The nanobody in this study covered a patch of the bacterial mRNA interferase MqsR formed mainly by one helix and the loops beside it. The helix offered small and hydrophobic side chains next to a glutamate, while the loops exposed backbone groups for hydrogen bonding.

Target sequence: MEKRSPHSKLSVVKALVEAGKVRATHSARLGAAALGLDLSAVLAVVMELTPADFYKSMTTHADHTVWQDVYRPSTQTGDVYLKLTVIDDVLIVSFKEL

Starting nanobody: QVQLQESGGGLVQAGGSLRLSCAASGGDTFIIAMGWFRQAPGKEREFVAASLTVRPKTYYADSVRGRFTISRDNAKNTVYLEMNSLKPEDTAVYYCAATSRSRESYGSLDPFDFWGQGTQVTVSS

Predicted complex (target, then binder):
């Protein structure tokens, strides 16, 4: 399923990241590394997301109750596909060249 | 702890140019933006310019727009301030600053958590 509004508010996402309640999947870390970005840089991108960067929200194939928000921000390395979800913390699910 | 090291200050004649550098090192804190402030004797510290660290966005005080250019070398964690068409009123101590907090604007002191020791820029008439 898809929708055109964020499932999680950016203010909530940013507050959790500021509190250190954030992690990234192995594939997100590998995708960032392919662009020369470490986790610190990925978190900096998240902290500067705006509503204009939002693309869509979508459910996972494995669980249609779990929503993931997709953002497409511009960075110094090019445009990026960034997918995240909020559980108890922020999970950065994907981070890769667009 | 994030450490900021400025360089590139000095004496220059009016109409001249200088390039300031600020290297960030140390600490586990991620940095969202880096920028420059300045303070002339007897005056309050004022905003000059700021750049986001990963996203391609910059901010300038009106007094320097068109004359100063901020840029960043991400590989070196370094921000630069290229100052052209310098005037005697640009004379000040220039401070590098950094923040981990998101803002719509970076024109105030409050968002900046980390500061360098400053570098003197003197513009003679």
């Amino acid at each position: 399923m898809e929708k055109r509004s964020p499932h999680s508010k950016l203010s909530v996402v940013k507050a959790l990241v500021e509190a250190g309640k954030v992690r990234a999947t192995h594939s997100a870390r590998l995708g960032a590394a392919a662009l020369g970005l470490d986790l610190s840089a990925v978190l900096a991108v998240v902290m500067e997301l705006t509503p204009a960067d939002f693309y869509k929200s979508m459910t996972t194939h494995a669980d249609h109750t779990v929503w993931q928000d997709v953002y497409r921000p511009s960075t110094q390395t090019g445009d990026v596909y960034l997918k995240l979800t909020v559980i108890d913390d922020v999970l950065i699910v994907s981070f890769k060249e667009l | 702890q994030v450490q900021l090291q400025e360089s590139g200050g000095g004496l220059v004649q009016a109409g001249g140019s200088l390039r300031l550098s600020c290297a960030a090192s140390g600490g586990d804190t991620f940095i969202i933006a880096m920028g420059w402030f300045r303070q002339a004797p007897g005056k309050e510290r004022e905003f000059v310019a700021a750049s986001l660290t990963v996203r391609p966005k910059t901010y300038y005080a009106d007094s320097v727009r068109g004359r100063f250019t901020i840029s960043r070398d991400n590989a070196k964690n370094t921000v630069y301030l290229e100052m052209n068409s310098l005037k005697p009123e640009d004379t000040a101590v220039y401070y590098c600053a950094a923040t981990s907090r998101s803002r719509e604007s970076y024109g105030s002191l409050d968002p900046f958590d980390f500061w360098g020791q400053g570098t003197q820029v003197t513009v003679s008439s």

Residues are numbered sequentially along each chain, not by an antibody scheme. At the start, the binder's CDR1 lay against the helix, CDR2 reached across to the target loop from Pro73 to Gln76, and CDR3 met target Met47 and Glu48. A script chose the mutations, and each mutant was compared with its parent, the best design up to that point. All structures and effects came from computation, and none was measured in the laboratory.

## Mutant 1: Leu52Ser/Glu104Ser

Leu52 in CDR2 rested against target Glu48, while Glu104 in CDR3 had no steady partner. With serine at both positions, predicted affinity fell sharply. No reliable binding pose emerged, so the loss could not be traced to a particular contact.

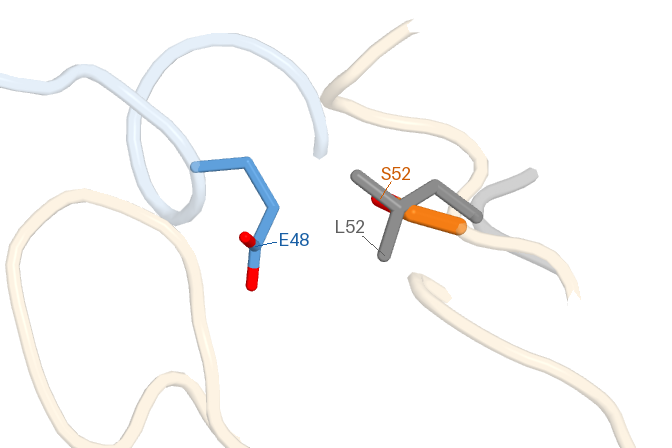
Leu52Ser is overlaid on the parent's pose beside target Glu48, with the old side chain gray, the new one orange and the target blue. Dashes in these pictures mark polar contacts in a single prediction; the discussion ignores those that don't recur across predictions.

## Mutant 2: Lys57Thr/Pro111Leu

Neither Lys57 in CDR2 nor Pro111 in CDR3 touched the target consistently. Predicted affinity nevertheless dropped steeply, and the binder could not be placed with confidence. The contacts did not explain this, although either residue may have helped to shape its loop.

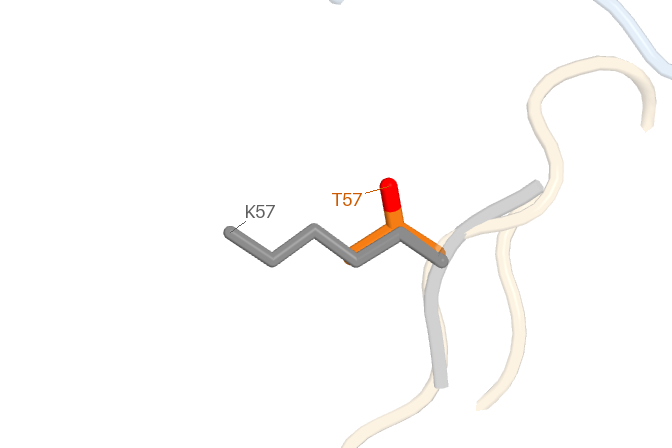
Lys57Thr is shown with no target residue near enough to draw.

## Mutant 3: Leu52Ser/Lys57Thr

This pair shortened Leu52, which lay against target Glu48, and replaced Lys57, which had no stable contact. The result was a large fall in predicted affinity, with no dependable pose. Neither mutation had been tested alone, so their separate effects stayed unknown.

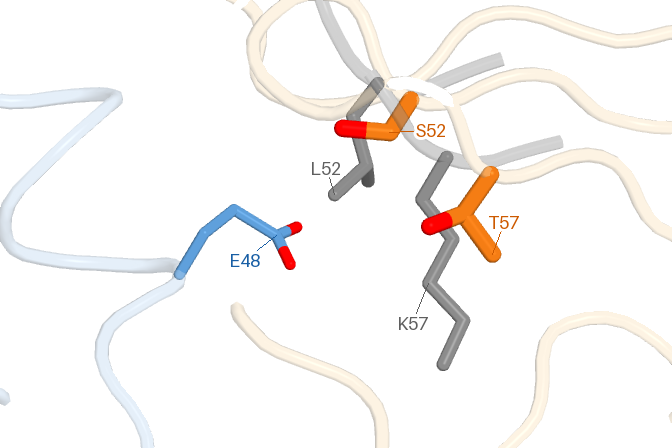
Leu52Ser and Lys57Thr appear with target Glu48.

## Mutant 4: Pro56Gly/Glu104Ser

Pro56 in CDR2 sat against target Ser74 and Thr75, whereas Glu104 made no lasting contact. Predicted affinity was essentially unchanged, and the parent was kept. Gly56 only grazed target Gln76, and binder Ser102 lost its hydrogen bond to target Glu48. The lost contacts apparently contributed little, or something else offset them.

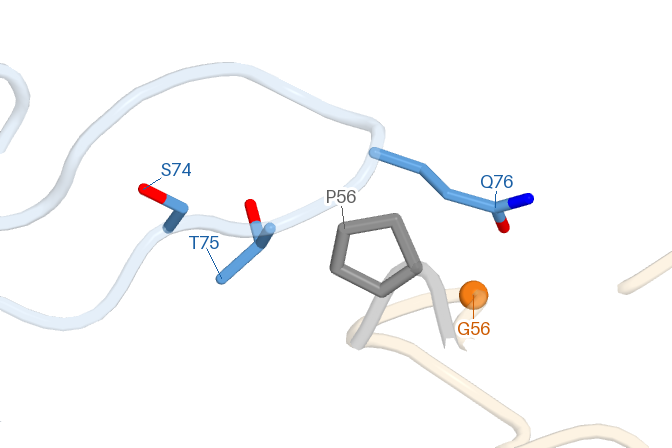
Pro56Gly is shown beside target Ser74, Thr75 and Gln76.

## Mutant 5: Pro56Gly/Arg103Ser

The proline next to target Ser74 and Thr75 was replaced again, now along with CDR3 Arg103, which brushed target Glu48. Predicted affinity held about level, leaving the starting design as parent. Gly56 skimmed target Gln76, and Ser103 found no steady partner. Binder Phe30 gained contact with target Ala44, perhaps balancing the loss of the bond from binder Ser102 to target Glu48.

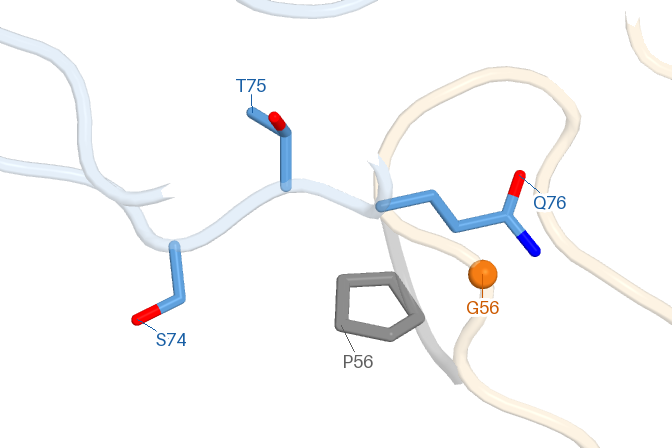
Pro56Gly faces the target loop from Ser74 to Gln76.

## Mutant 6: Leu52Ser/Ser102Pro

Leu52 leaned on target Glu48. Ser102 in CDR3 hydrogen-bonded to that glutamate, and also touched target Met47 and bonded to its backbone. Predicted affinity rose sharply, and this mutant became the parent.

Ser52 now donated a hydrogen bond to target Glu48, while Pro102 lay on target Leu43, Ala44 and Met47. Binder Phe30 left target Val17, Ser40 and Leu43 for Ala41. Binder Val54 reached target Ala44, and binder Arg55 added a backbone hydrogen bond to target Gln76.

The mutations may have been complementary: proline's nonpolar ring suited the helix face, while Ser52 replaced the bond to the glutamate that Ser102 had supplied. That could explain why Leu52Ser had fared poorly with other partners, though neither mutation could be credited alone.

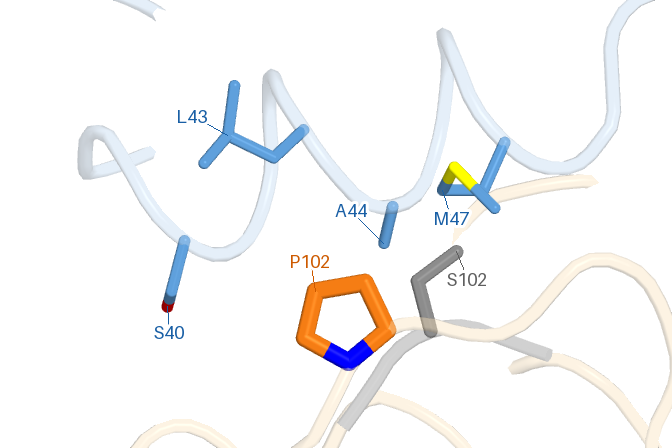
Ser102Pro is shown with target Ser40, Leu43, Ala44 and Met47, with the earlier binder overlaid on the mutant's pose.

## Mutant 7: Ile32Asn/Thr53Gln

In the new parent, CDR1 Ile32 contacted target Ala44, and CDR2 Thr53 just reached target Gln76. Replacing them brought a steep fall in predicted affinity. Asn32 kept the alanine contact and hydrogen-bonded to target Ser40, and Gln53 stayed peripheral, but binder Pro102 lost target Met47. The new bond may not have repaid the cost of stripping water from an amide, and the change at position 53 could also have contributed.

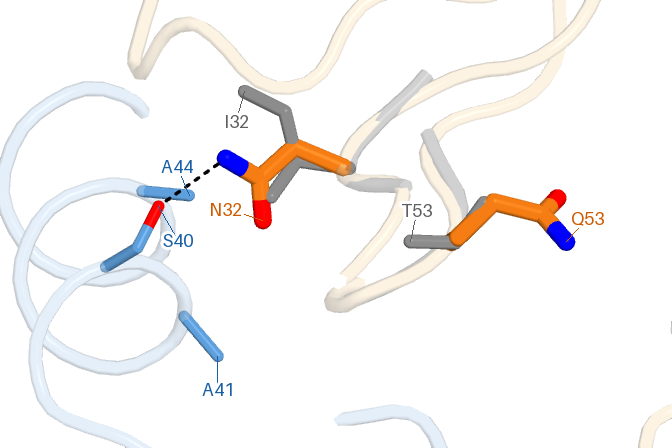
Ile32Asn and Thr53Gln are drawn with target Ser40, Ala41 and Ala44.

## Mutant 8: Arg55Lys/Arg103Lys

Arg55 in CDR2 formed a salt bridge with target Asp53, hydrogen-bonded to the target backbone at Glu48 and Ser74, and lay against target Val45, Glu48 and Pro73. Arg103 only skimmed target Glu18, Met47 and Glu48. Although both charges were preserved, predicted affinity fell heavily, and the pose became uncertain. Position 55 was the likelier cause, since lysine's single amino group cannot reproduce the spread of hydrogen bonds from arginine's flat guanidinium group.

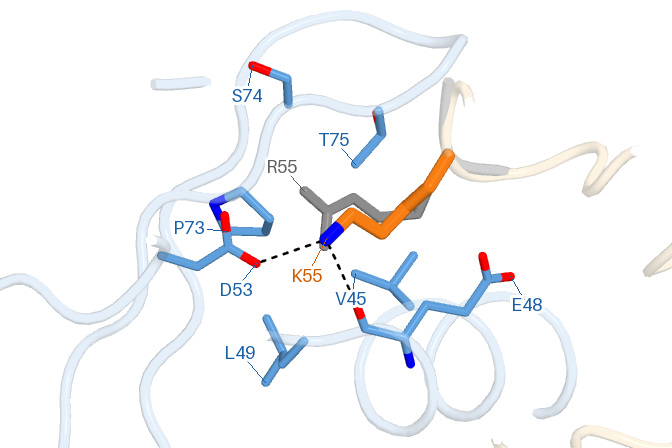
Arg55Lys is shown among target residues including Val45, Glu48, Asp53, Pro73 and Ser74.

## Mutant 9: Ser52His/Pro102Asp

Ser52 bonded to target Glu48, and Pro102 covered target Leu43, Ala44 and Met47. Predicted affinity fell far below the parent's, with no trustworthy pose to inspect. Histidine may have crowded the glutamate, while aspartate would have brought a charge onto a nonpolar patch.

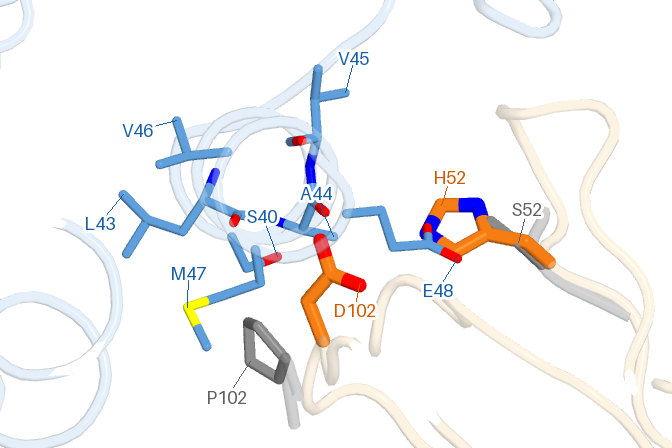
Ser52His and Pro102Asp are overlaid on the parent's pose along the target helix, including Leu43, Ala44, Met47 and Glu48.

## Mutant 10: Phe30Ile/Arg55Lys

Phe30 in CDR1 touched target Ala41, and Arg55 held its network around target Glu48, Asp53 and Ser74. Predicted affinity fell, and the binder shifted. Ile30 met target Leu43 and Ala44, while Lys55 kept only the contacts with target Glu48.

Binder Ser52 and Tyr59 lost their hydrogen bonds to that glutamate as binder Tyr106 gained one. Binder Ile32 picked up target Met47 and Glu48, but Pro102 slipped off target Leu43. The arginine had plausibly held the pose in place, though an effect of Ile30 could not be excluded.

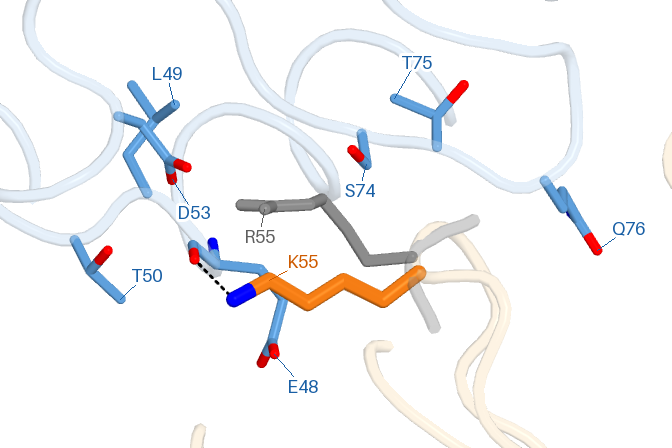
Arg55Lys appears with target Glu48, Asp53, Ser74 and their neighbors.

## Mutant 11: Pro102Phe/Arg103Gly

Pro102 sat on target Leu43, Ala44 and Met47, with Arg103 lightly touching the target beside it. This mutant suffered a large fall in predicted affinity and could not be positioned reliably. Hydrophobicity at position 102 was perhaps not enough: phenylalanine is much bulkier than proline, and both mutations would have loosened the CDR3 backbone.

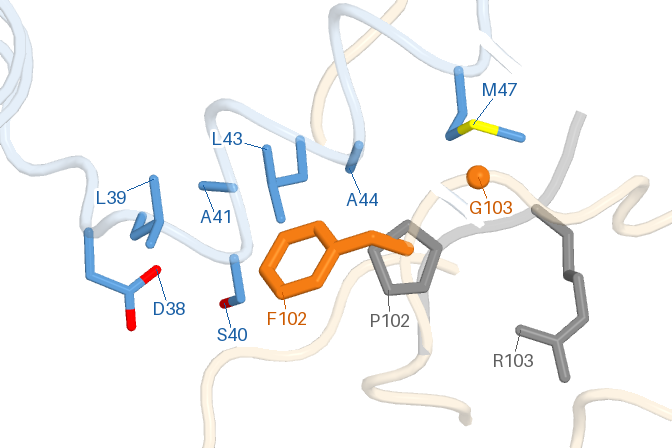
Pro102Phe and Arg103Gly are overlaid on the parent's pose near target residues including Ser40, Leu43, Ala44 and Met47.

## Mutant 12: Tyr59Val/Pro102Gly

Tyr59 in CDR2 hydrogen-bonded to target Glu48, and Pro102 fitted against the target helix. Without them, predicted affinity dropped sharply and no clear pose remained. Valine has no hydroxyl to offer the glutamate, and glycine has neither proline's ring nor its stiffness, so either change could have been responsible.

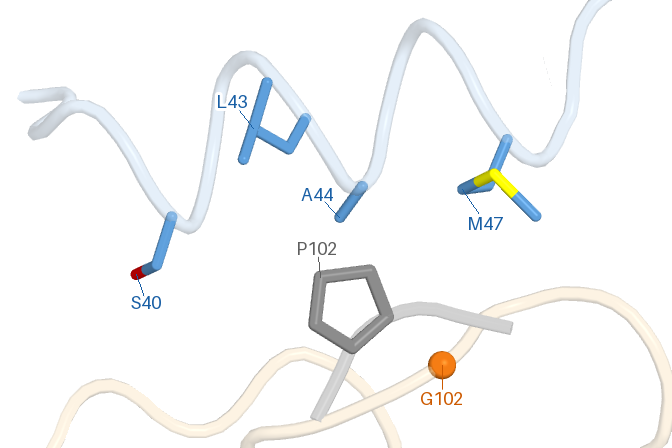
Pro102Gly is superimposed on the parent's pose beside target Ser40, Leu43, Ala44 and Met47.

## Mutant 13: Pro102Gly/Tyr106Arg

Both mutations lay in CDR3, where Pro102 contacted target Leu43, Ala44 and Met47, and Tyr106 rested on target Glu48. Predicted affinity fell steeply, and the binding mode was unresolved. Every replacement of Pro102 had now accompanied a large loss, which suggested a need for its compact, rigid ring, although each had come with a second mutation.

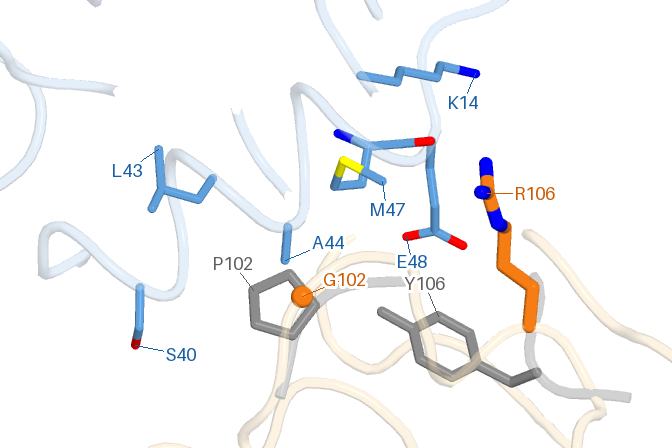
Pro102Gly and Tyr106Arg are overlaid on the parent's pose near target residues including Lys14, Leu43, Met47 and Glu48.

## Mutant 14: Pro56Gly/Arg103Ser

The pair from mutant 5 returned, now in the parent carrying Ser52 and Pro102. Here Pro56 lay against target Ser74 and Thr75, and Arg103 grazed target Glu18, Met47 and Glu48. Predicted affinity rose, and both mutations were carried forward.

The new residues made only faint contacts, Gly56 with target Gln76 and Ser103 with target Met47 and Glu48. Nearby, binder Val54 exchanged target Ala44 for Leu37 and Thr75, while binder Arg55 lost its backbone bond to target Gln76. A more flexible CDR2 may have let the valine settle differently. Whatever the mechanism, a pair that was neutral in one background helped in another.

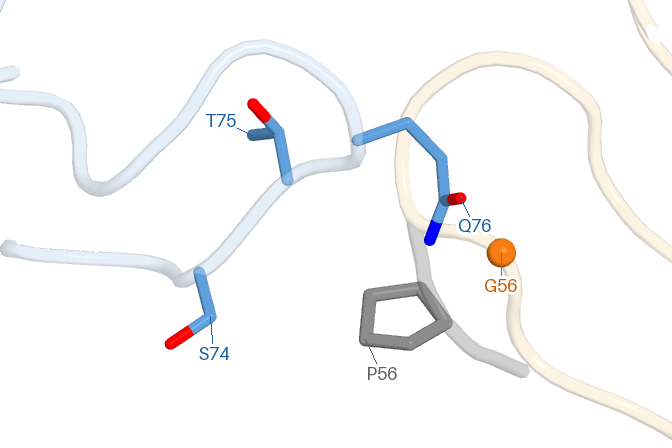
Pro56Gly is drawn next to target Ser74, Thr75 and Gln76.

## Mutant 15: Thr53Ile/Gly56Ser

Thr53 and Gly56 each made only glancing contact with target Gln76. Changing them lowered predicted affinity greatly. Ile53 and Ser56 touched the glutamine just as lightly, but binder Val54 lost target Thr75. So small a change in contacts hardly explained the drop, and these positions may instead have mattered for the shape of CDR2.

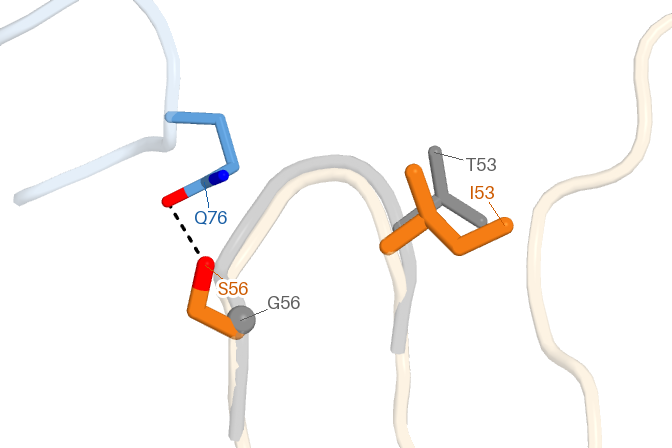
Thr53Ile and Gly56Ser are shown with target Gln76.

## Mutant 16: Ser52Arg/Tyr59Leu

Ser52 and Tyr59 both hydrogen-bonded to target Glu48. Predicted affinity fell a long way, and no convincing pose was found. Arginine could in principle pair with glutamate, but it may have been too long for this position, while leucine removed the tyrosine's donor group.

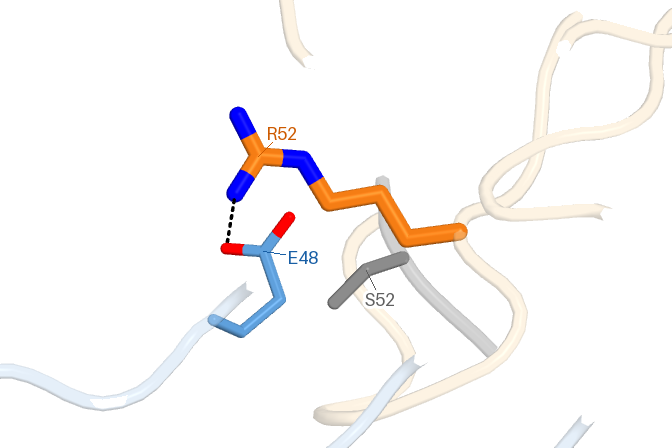
Ser52Arg appears beside target Glu48.

## Mutant 17: Phe30Tyr/Ile32Leu

In CDR1, Phe30 touched target Ala41 and Ile32 touched target Ala44. These conservative mutations raised predicted affinity and were kept. Tyr30 now lay against target Asp38 as well as Ala41, and Leu32 spanned target Ser40, Ala41 and Ala44. Together, the added hydroxyl and the different branching probably gave a closer fit around the start of the helix.

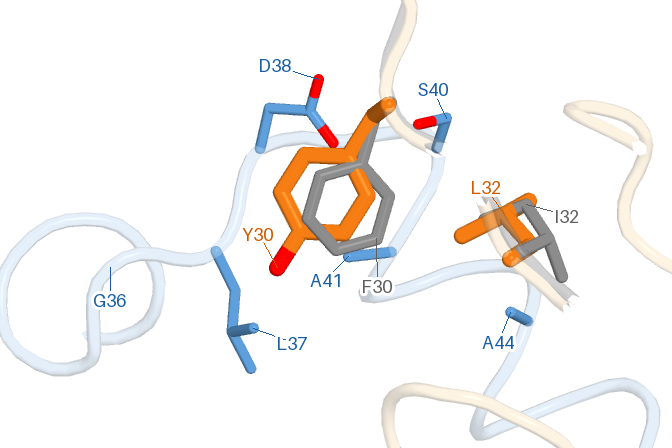
Phe30Tyr and Ile32Leu are shown with target residues including Asp38, Ser40, Ala41 and Ala44.

## What MqsR wants from a binder

Mutant 17 was the best design overall, with predicted affinity far above that of the start and a confidently modelled interface. It carried Phe30Tyr/Ile32Leu/Leu52Ser/Pro56Gly/Ser102Pro/Arg103Ser.

Final nanobody: QVQLQESGGGLVQAGGSLRLSCAASGGDTYILAMGWFRQAPGKEREFVAASSTVRGKTYYADSVRGRFTISRDNAKNTVYLEMNSLKPEDTAVYYCAATSRPSESYGSLDPFDFWGQGTQVTVSS

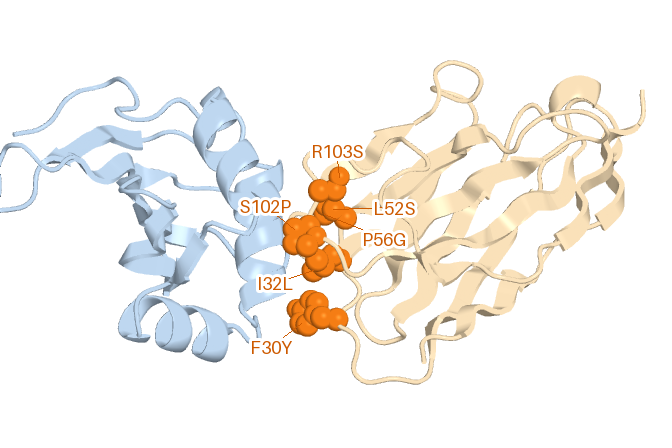
The whole final complex is shown with the target pale blue, the binder pale orange and the side chains that differ from the start as orange spheres.

The predictions favored a polar anchor in CDR2. Binder Arg55 tied target Asp53 to the backbone of target Glu48 and Ser74, while the hydroxyls of binder Ser52 and Tyr59 engaged the glutamate. Binder Lys57 bonded to its backbone, and binder Tyr106 lay against it. At the edge, binder Glu104 ended up in a salt bridge with target Lys14.

Along the target helix, they favored closely fitting, largely nonpolar binder side chains: an aromatic ring at position 30, leucine at 32 and proline at 102, the last together with Ser52. Binder Val54 bridged the helix and the neighboring loop, pairing its backbone with that of target Gln76. Gly56 and Ser103 helped as a pair only once Ser52 and Pro102 were present.

The changes to avoid, all inferred from paired mutations, were lysine at binder position 55, histidine or arginine at 52, asparagine at 32, larger residues at 53, threonine at 57, and any of the tested replacements for Tyr59 or Pro102. On this surface, the predictions favored side chains of suitable size and shape over those that merely kept a charge or added a hydrogen bond.